# Fitting a nanobody to a WYL domain-containing protein

How does a binder grip a surface where charged and aromatic side chains lie close together? This site on a WYL domain-containing protein from Thalassovita litoralis offers a run of lysines and arginines near a largely acidic helix bearing a tryptophan. Covering such a surface strips water from charged groups, a cost that new interactions must repay.

Target sequence: MIADIGQILPEAEKLLELHQLYRPMRQYHTSEAEDARGLSVLHDACLFSRPVSFDYTDLKGQKTSRRVLPIEIVHPATGIQLLAWCEKRQAHRKFFVKEIHGLRVHAGDFSARRADLIQGAIEERQDWEDSY

Starting nanobody: EVQLLESGGGLVQPGGSLRLSCAASGRSLGVFENAWFRQAPGKERELVSEIYRRGTTDYADSVKGRFTISRDNSKNTLYLQMNSLKPEDTAVYYCNAFFSLDYDDLDYWGQGTLVTVSS

Structure prediction before any mutation:
Amino acid sequence: MIADIGQILPEAEKLLELHQLYRPMRQYHTSEAEDARGLSVLHDACLFSRPVSFDYTDLKGQKTSRRVLPIEIVHPATGIQLLAWCEKRQAHRKFFVKEIHGLRVHAGDFSARRADLIQGAIEERQDWEDSY
Amino acid sequence: EVQLLESGGGLVQPGGSLRLSCAASGRSLGVFENAWFRQAPGKERELVSEIYRRGTTDYADSVKGRFTISRDNSKNTLYLQMNSLKPEDTAVYYCNAFFSLDYDDLDYWGQGTLVTVSS
């Protein structure tokens, strides 16, 4: 009981901190919303800590296939994005949901790593802020 | 903000070697994913090699075994060692630094350095 509550509280605190990092500065919203089914699949994958794969077109126009551990969906002013951990890159990445195609959910459960992965994203952002 | 300056390009004979450097200023390269891209005349820019934040590397098939990407964080410099050069490696080579976790994605490019492989 107490151990379960303690584990839930540290993860919730990390998620709150993560959302503060990506809160929109000017409250812009785009009407270019994604397929509701695709967004629902991503929400469930984050919630249940399931690996996913998809094809992605980046800002450079480069098309790649990605396999990631989805952490959280974030809503900065530039659009809805998936924050995820990439094992190949050993780094977190943000992906515009509208550029995700061919989404597939895979077997697996990374829930034991989730709190550490959330903390890792916060630390990567902090390292960036300190990199002067 | 972040500035990237490539050097080390030049004219070289087939089979030769060159070492490209990319000096960074403004921020530490260690927080970015870094890459080398190239663009040959009449072709689209293509990825040559990546080095990820934690040091893992990846290469385009056309350069595997011949090219080596590396990063020296103490000198804030990215390198590309190019061996066994071929005429098809002729291109302008660009340094890239990418960071995804700022509010917006950050994508920095150098001006490029020309590599010509010709007899």
């Amino acid at each position: 009981m107490i151990a379960d509550i303690g584990q839930i509280l540290p993860e919730a605190e990390k998620l709150l901190e993560l959302h503060q990092l990506y809160r929109p500065m000017r409250q812009y919203h785009t009407s270019e919303a994604e397929d509701a089914r695709g967004l629902s699949v991503l929400h469930d994958a984050c919630l249940f800590s399931r690996p996913v794969s998809f094809d992605y077109t980046d800002l450079k126009g480069q098309k790649t296939s990605r396999r990631v551990l989805p952490i959280e969906i974030v809503h900065p002013a530039t659009g809805i994005q998936l924050l995820a951990w990439c094992e190949k890159r050993q780094a977190h990445r943000k992906f515009f949901v509208k550029e995700i195609h061919g989404l597939r959910v895979h077997a697996g459960d990374f829930s034991a790593r989730r709190a550490d992965l959330i903390q890792g994203a916060i630390e990567e952002r902090q390292d960036w802020e300190d990199s002067y | 903000e972040v500035q990237l300056l490539e050097s080390g390009g030049g004219l070289v004979q087939p089979g030769g070697s060159l070492r490209l450097s990319c000096a960074a200023s403004g921020r530490s390269l260690g927080v970015f994913e870094n890459a080398w891209f190239r663009q040959a005349p009449g072709k689209e820019r293509e990825l040559v090699s990546e080095i990820y934040r934690r040091g893992t590397t990846d290469y385009a098939d056309s350069v595997k075994g011949r090219f080596t990407i590396s990063r020296d964080n103490s000198k804030n410099t990215l390198y590309l060692q190019m061996n066994s050069l071929k005429p098809e490696d002729t291109a302008v080579y660009y340094c890239n630094a990418f960071f995804s976790l700022d509010y917006d994605d950050l994508d920095y490019w150098g001006q490029g350095t020309l590599v010509t492989v010709s007899s």

Residues are numbered sequentially along each chain, not by an antibody scheme. All structures and outcomes here are computed predictions, not laboratory measurements. Each variant is made from the best design so far, its parent, and compared with it.

## CDR3 and the neighboring CDR1 loop

What happens with F98->M and D102->F? Binder F98 rests on target R93. Binder D102 forms a salt bridge with target R125, hydrogen-bonds through its backbone to K94, and lies near the like charge of E129.

The variant comes out behind in the prediction, with no reliable pose from which to read contacts. Losing the salt bridge may matter, but either mutation could be responsible.

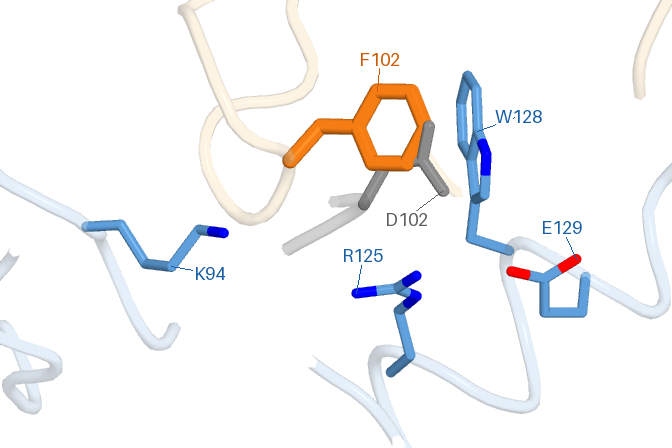
D102->F near target K94, R125, W128 and E129, with the old side chain gray, the new one orange and target residues blue. Each close-up shows one of several predicted models, with close polar atoms joined by dashes; the text counts only contacts that most of the models share.

What does L101->G do? This CDR3 leucine lies against target H92, A121 and E124, and its backbone hydrogen-bonds to Y22.

In the prediction it comes out behind the parent, and its placement is uncertain. Glycine removes the side chain and loosens the backbone, so the loop probably loses both packing and shape.

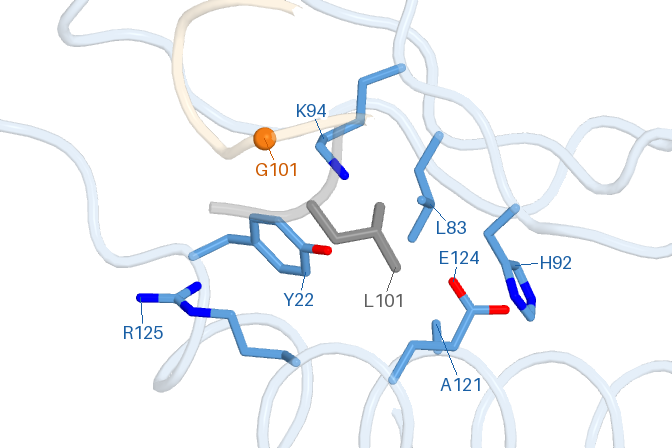
L101->G among target Y22, H92, A121 and E124.

How does D102->F fare alone, replacing the aspartate that pairs with target R125?

It comes out behind, again without a dependable pose. This mutation is therefore unfavorable even with binder F98 intact, plausibly because a neutral ring cannot balance the arginine's charge.

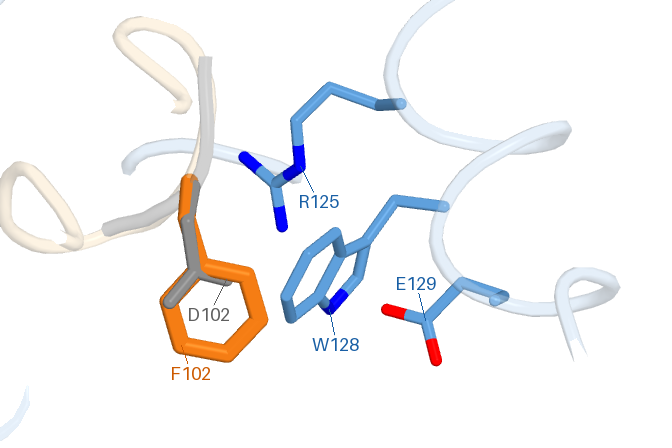
D102->F beside target R125, W128 and E129.

What follows from R27->Q in CDR1 with F99->W in CDR3? Both original residues lean on target W128. Binder R27 also touches target Y132 and hydrogen-bonds to S131 and the W128 backbone.

The prediction puts this variant far behind and leaves its position unresolved. Glutamine may lack the arginine's reach, or the new tryptophan may crowd target W128; the pair cannot separate these explanations.

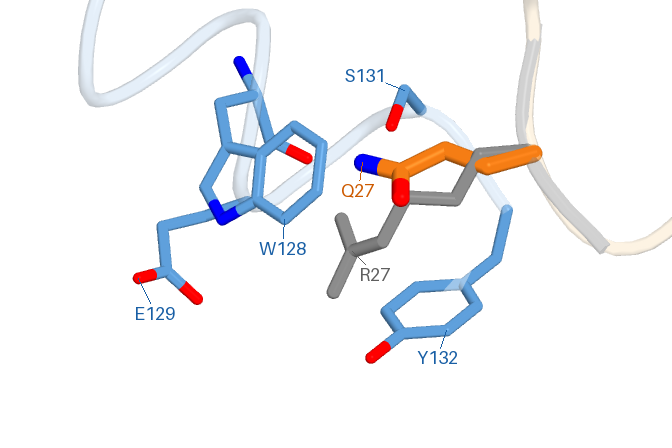
R27->Q, laid onto the parent's pose, near target W128, S131 and Y132.

What if CDR3 takes F98->W and L101->I? The phenylalanine contacts target R93, and the leucine meets H92, A121 and E124.

This pair comes out far behind, with no trustworthy model of the complex. Both positions stay hydrophobic, which suggests a problem of shape: tryptophan is bulkier, and isoleucine branches closer to the backbone.

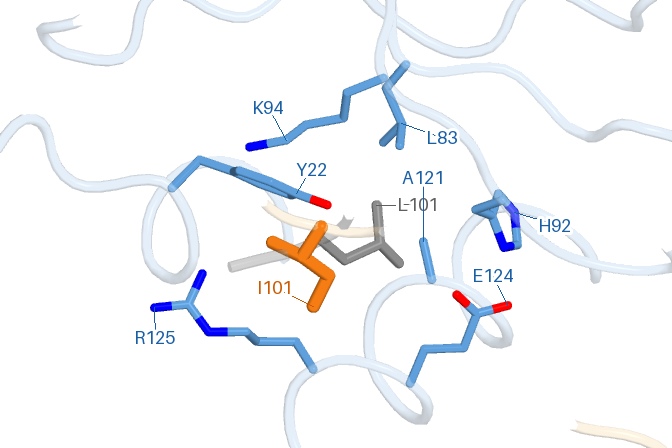
L101->I among target Y22, H92, A121 and E124.

How does L101->I fare alongside G26->L? Besides changing the same leucine, this replaces a CDR1 glycine that only grazes target Y132.

It too falls far behind in the prediction and has no settled pose. Suspicion rests on the shared isoleucine, although neither variant isolates it, and losing glycine's flexibility could also strain CDR1. The starting design remains the parent.

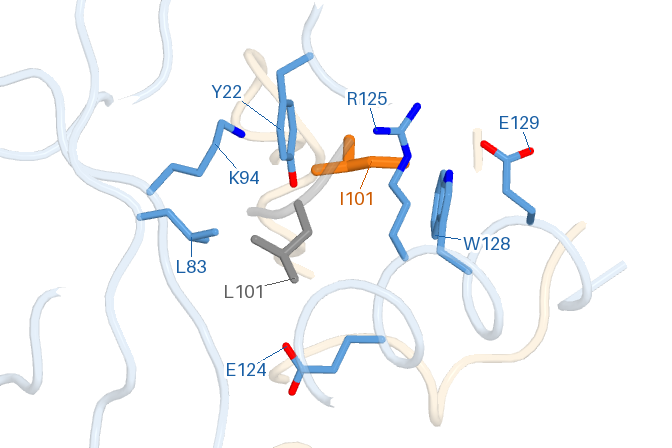
L101->I, laid onto the parent's pose, near target Y22, L83, K94 and E124.

## Charged contacts across the loops

What comes of S28->R in CDR1 and D58->E in CDR2? The serine shares a backbone-to-backbone hydrogen bond with target S131, and the aspartate forms a salt bridge with target K88.

The variant comes out ahead in the prediction and becomes the parent. Binder R28 keeps the backbone bond, lies against target S131 and gains a salt bridge to D127, while binder E58 now simply packs against target K88. In CDR3, F99 gains contact with target R125, D102 with target W128, and Y103 hydrogen-bonds to the backbone of target R23. A long cation reaching the acidic helix is an appealing explanation, but neither mutation is tested alone.

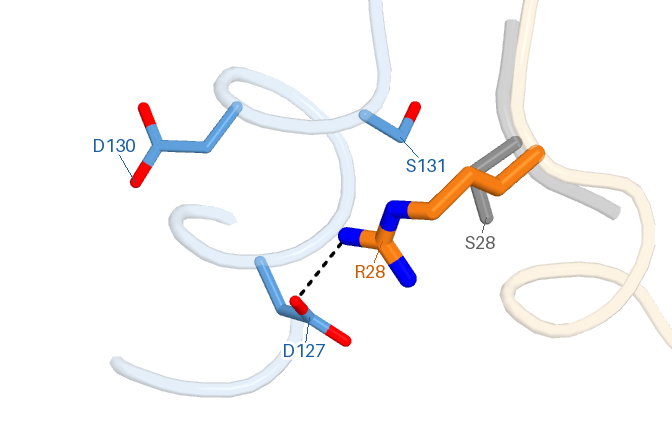
S28->R beside target D127, D130 and S131.

Where do R27->M and D105->S lead? Binder R27 packs against and hydrogen-bonds with target W128, S131 and Y132, while D105 in CDR3 pairs with the charge of target K94.

The variant lands far behind its parent and cannot be placed with confidence. Methionine cannot reproduce arginine's hydrogen bonds, and serine cannot form a salt bridge, so either loss may contribute.

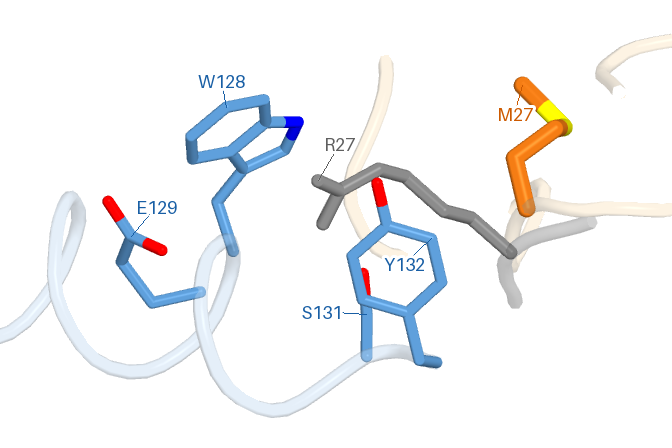
R27->M, laid onto the parent's pose, near target W128, S131 and Y132.

What about E33->W with F98->Y? E33 in CDR1 makes salt bridges with target R89 and R93, and binder F98 rests on that same R93.

Far behind is where the prediction puts this pair, and no clear pose emerges. A bulky neutral ring probably suits the arginines less well than a carboxylate does, though the added hydroxyl at binder position 98 may share the blame.

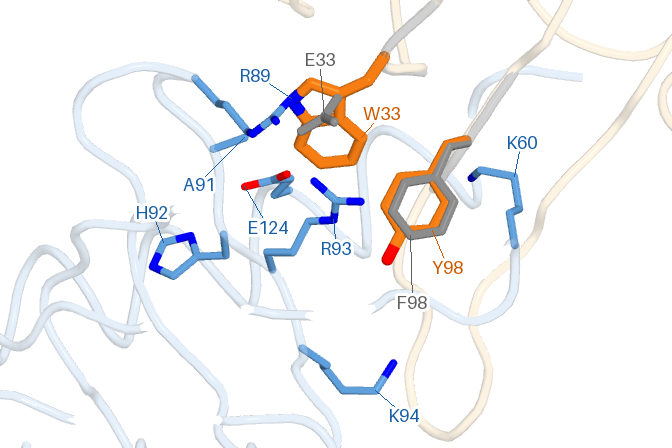
E33->W and F98->Y, laid onto the parent's pose, near target K60, R89 and R93.

## The middle of CDR3

What is the effect of Y103->D? The tyrosine lies against target Y22 and P76 and hydrogen-bonds to the backbones of R23 and A77.

The mutation comes out behind in the prediction. The aspartate touches target T78 and F96 instead, and binder L101 gains contact with target W128. However, binder R28, R54 and E58 lose their respective interactions with target D127, Q90 and K88. A small anion seems a poor substitute for a ring in these largely uncharged surroundings, and the distant losses suggest that the whole binder shifts.

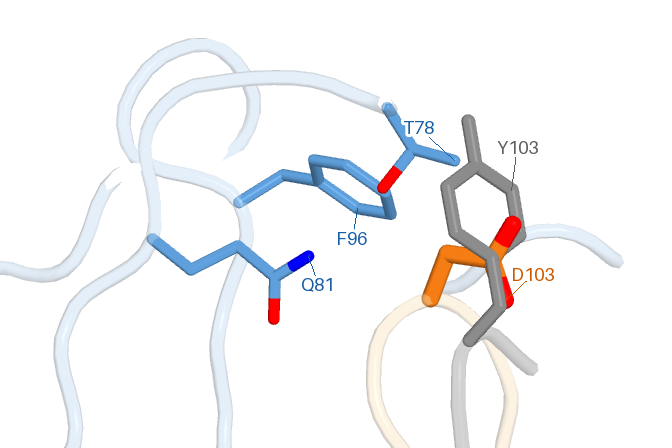
Y103->D near target T78, Q81 and F96, with the parent laid onto the new pose.

And if D102->F accompanies Y103->D? This reverses the order of acid and ring, where the old aspartate meets target K94, R125 and W128 and the old tyrosine meets Y22 and P76.

The swap comes out behind. Both new residues merely brush the target. Binder R28 loses its salt bridge, F99 its contact with target R125, and S100 a hydrogen bond to the backbone of target K94. The location of each group appears to matter, since the loop's net charge is unchanged.

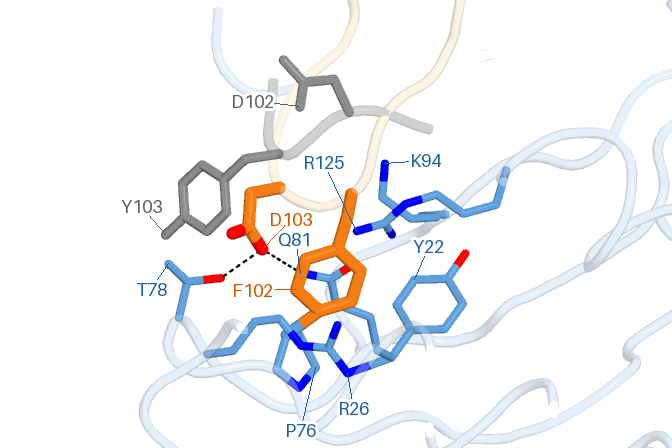
Y103->D and D102->F near target Y22, P76, K94 and R125, with the parent laid onto the new pose.

How does D102->F alone behave in this parent, where the aspartate touches target W128 as well as pairing with R125?

Once more it comes out behind in the prediction. The ring finds company in target L18, L21, Y22 and R125, but the aspartate's salt bridge is gone. Binder R28, R54 and F99 also lose interactions with target D127, Q90 and R125, respectively. The new hydrophobic contact apparently does not cover these costs.

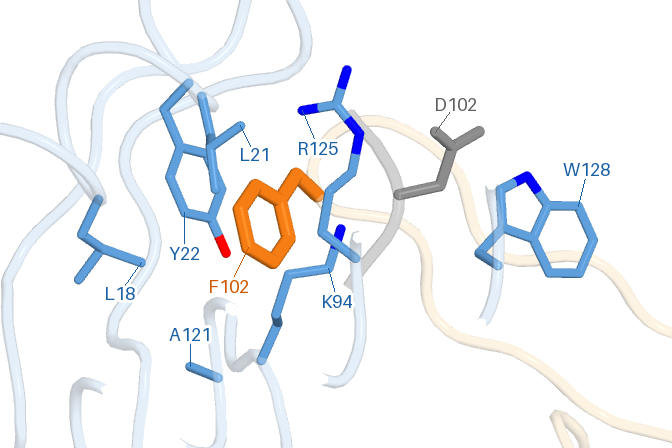
D102->F among target L18, L21, Y22 and R125.

## Along the target's basic strand and adjoining helices

What results from R53->Y in CDR2 and S100->N in CDR3? The arginine touches target E124 and forms a salt bridge with D127. The serine contacts target R93 and hydrogen-bonds with K94.

Together they come out ahead in the prediction, and both are carried forward. Binder Y53 spreads over target A91, E124 and D127, hydrogen-bonding to the last. Binder N100 keeps the serine's interactions and adds packing against target K94. Binder R54 gains a hydrogen bond to the backbone of target Q90, while Y103 loses its bond to target R23. Broader packing with polar partners still satisfied may explain the gain, though the credit cannot be divided.

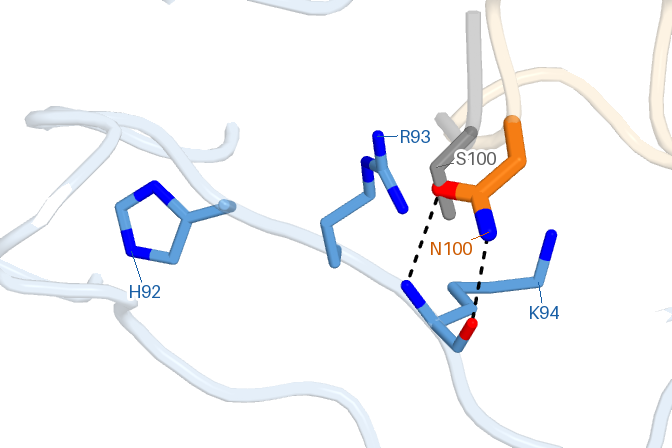
S100->N beside target H92, R93 and K94.

What does E33->D change? It shortens, by one methylene, the CDR1 acid that bridges target R89 and R93.

This variant comes out ahead and is the new parent. Binder D33 keeps the salt bridge to target R89 and now packs against it, but the bridge to R93 disappears, as does binder N100's contact with that arginine. A snugger fit to target R89 may help, yet the contacts do not clearly explain the gain.

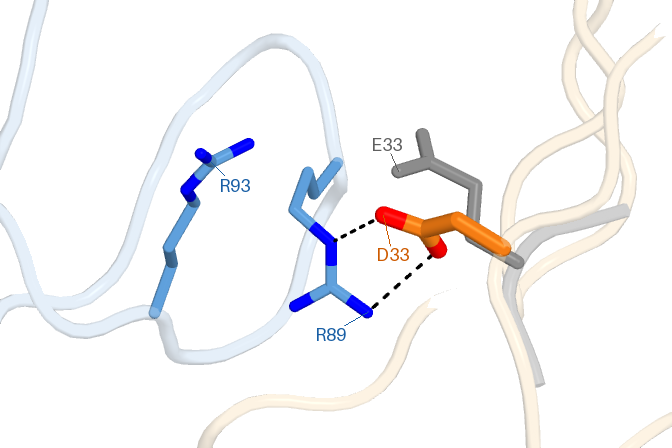
E33->D beside target R89 and R93.

How do F99->Y and D102->F fare together? Both original CDR3 residues contact target R125 and W128, and the aspartate's backbone also bonds to K94.

They come out far behind in the prediction. Binder Y99 retains only target W128, while F102 lies among target L18, L21, Y22, A121 and R125. New salt bridges join binder D33 to target R93 and binder R54 to target E124, but some packing against target R89, Q62 and K88 is lost. Giving up the charge opposite target R125 probably hurts again, and the hydroxyl at position 99 may add to the cost.

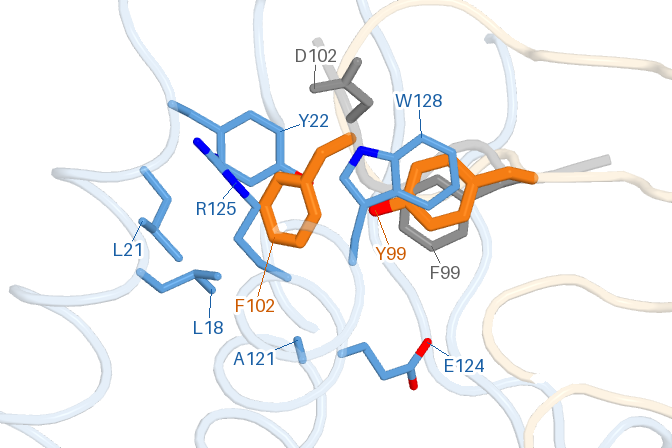
D102->F and F99->Y near target L18, Y22, R125 and W128.

## What this target wants

The best design carries S28->R, E33->D, R53->Y, D58->E and S100->N. It comes out far ahead of the start in the prediction, with a confidently modelled interface.

Final nanobody: EVQLLESGGGLVQPGGSLRLSCAASGRRLGVFDNAWFRQAPGKERELVSEIYYRGTTEYADSVKGRFTISRDNSKNTLYLQMNSLKPEDTAVYYCNAFFNLDYDDLDYWGQGTLVTVSS

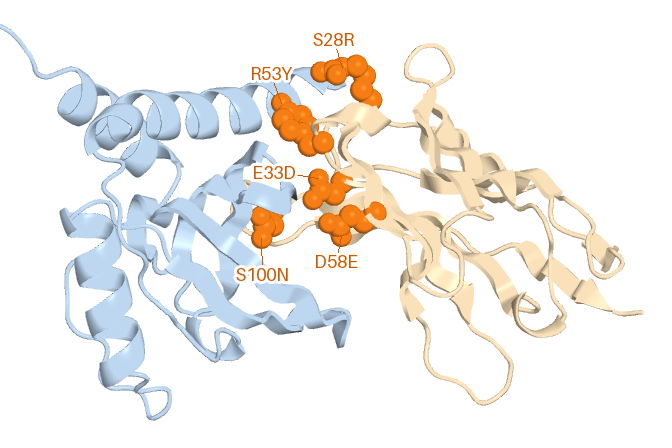
The final complex, with the target pale blue, the binder pale orange and side chains that differ from the start as orange spheres.

The predictions favor well-placed acids at binder positions 33 and 102, facing target R89 and R125, with aspartate preferred over glutamate at 33. Around target W128, they favor keeping binder R27 and F99, although these were changed only in pairs. CDR3 does best with leucine at 101 and with tyrosine rather than aspartate at 103, even though that ring's packing is absent from the final model. Binder R28 with E58, and Y53 with N100, are favored as pairs that combine packing with polar bonds.

The predictions disfavor trading the acid at 102 for phenylalanine and removing the side chain at 101. Tryptophan at 33, isoleucine at 101, serine at 105 and larger rings at 98 or 99 also warrant caution, since each appears only in paired variants that come out far behind.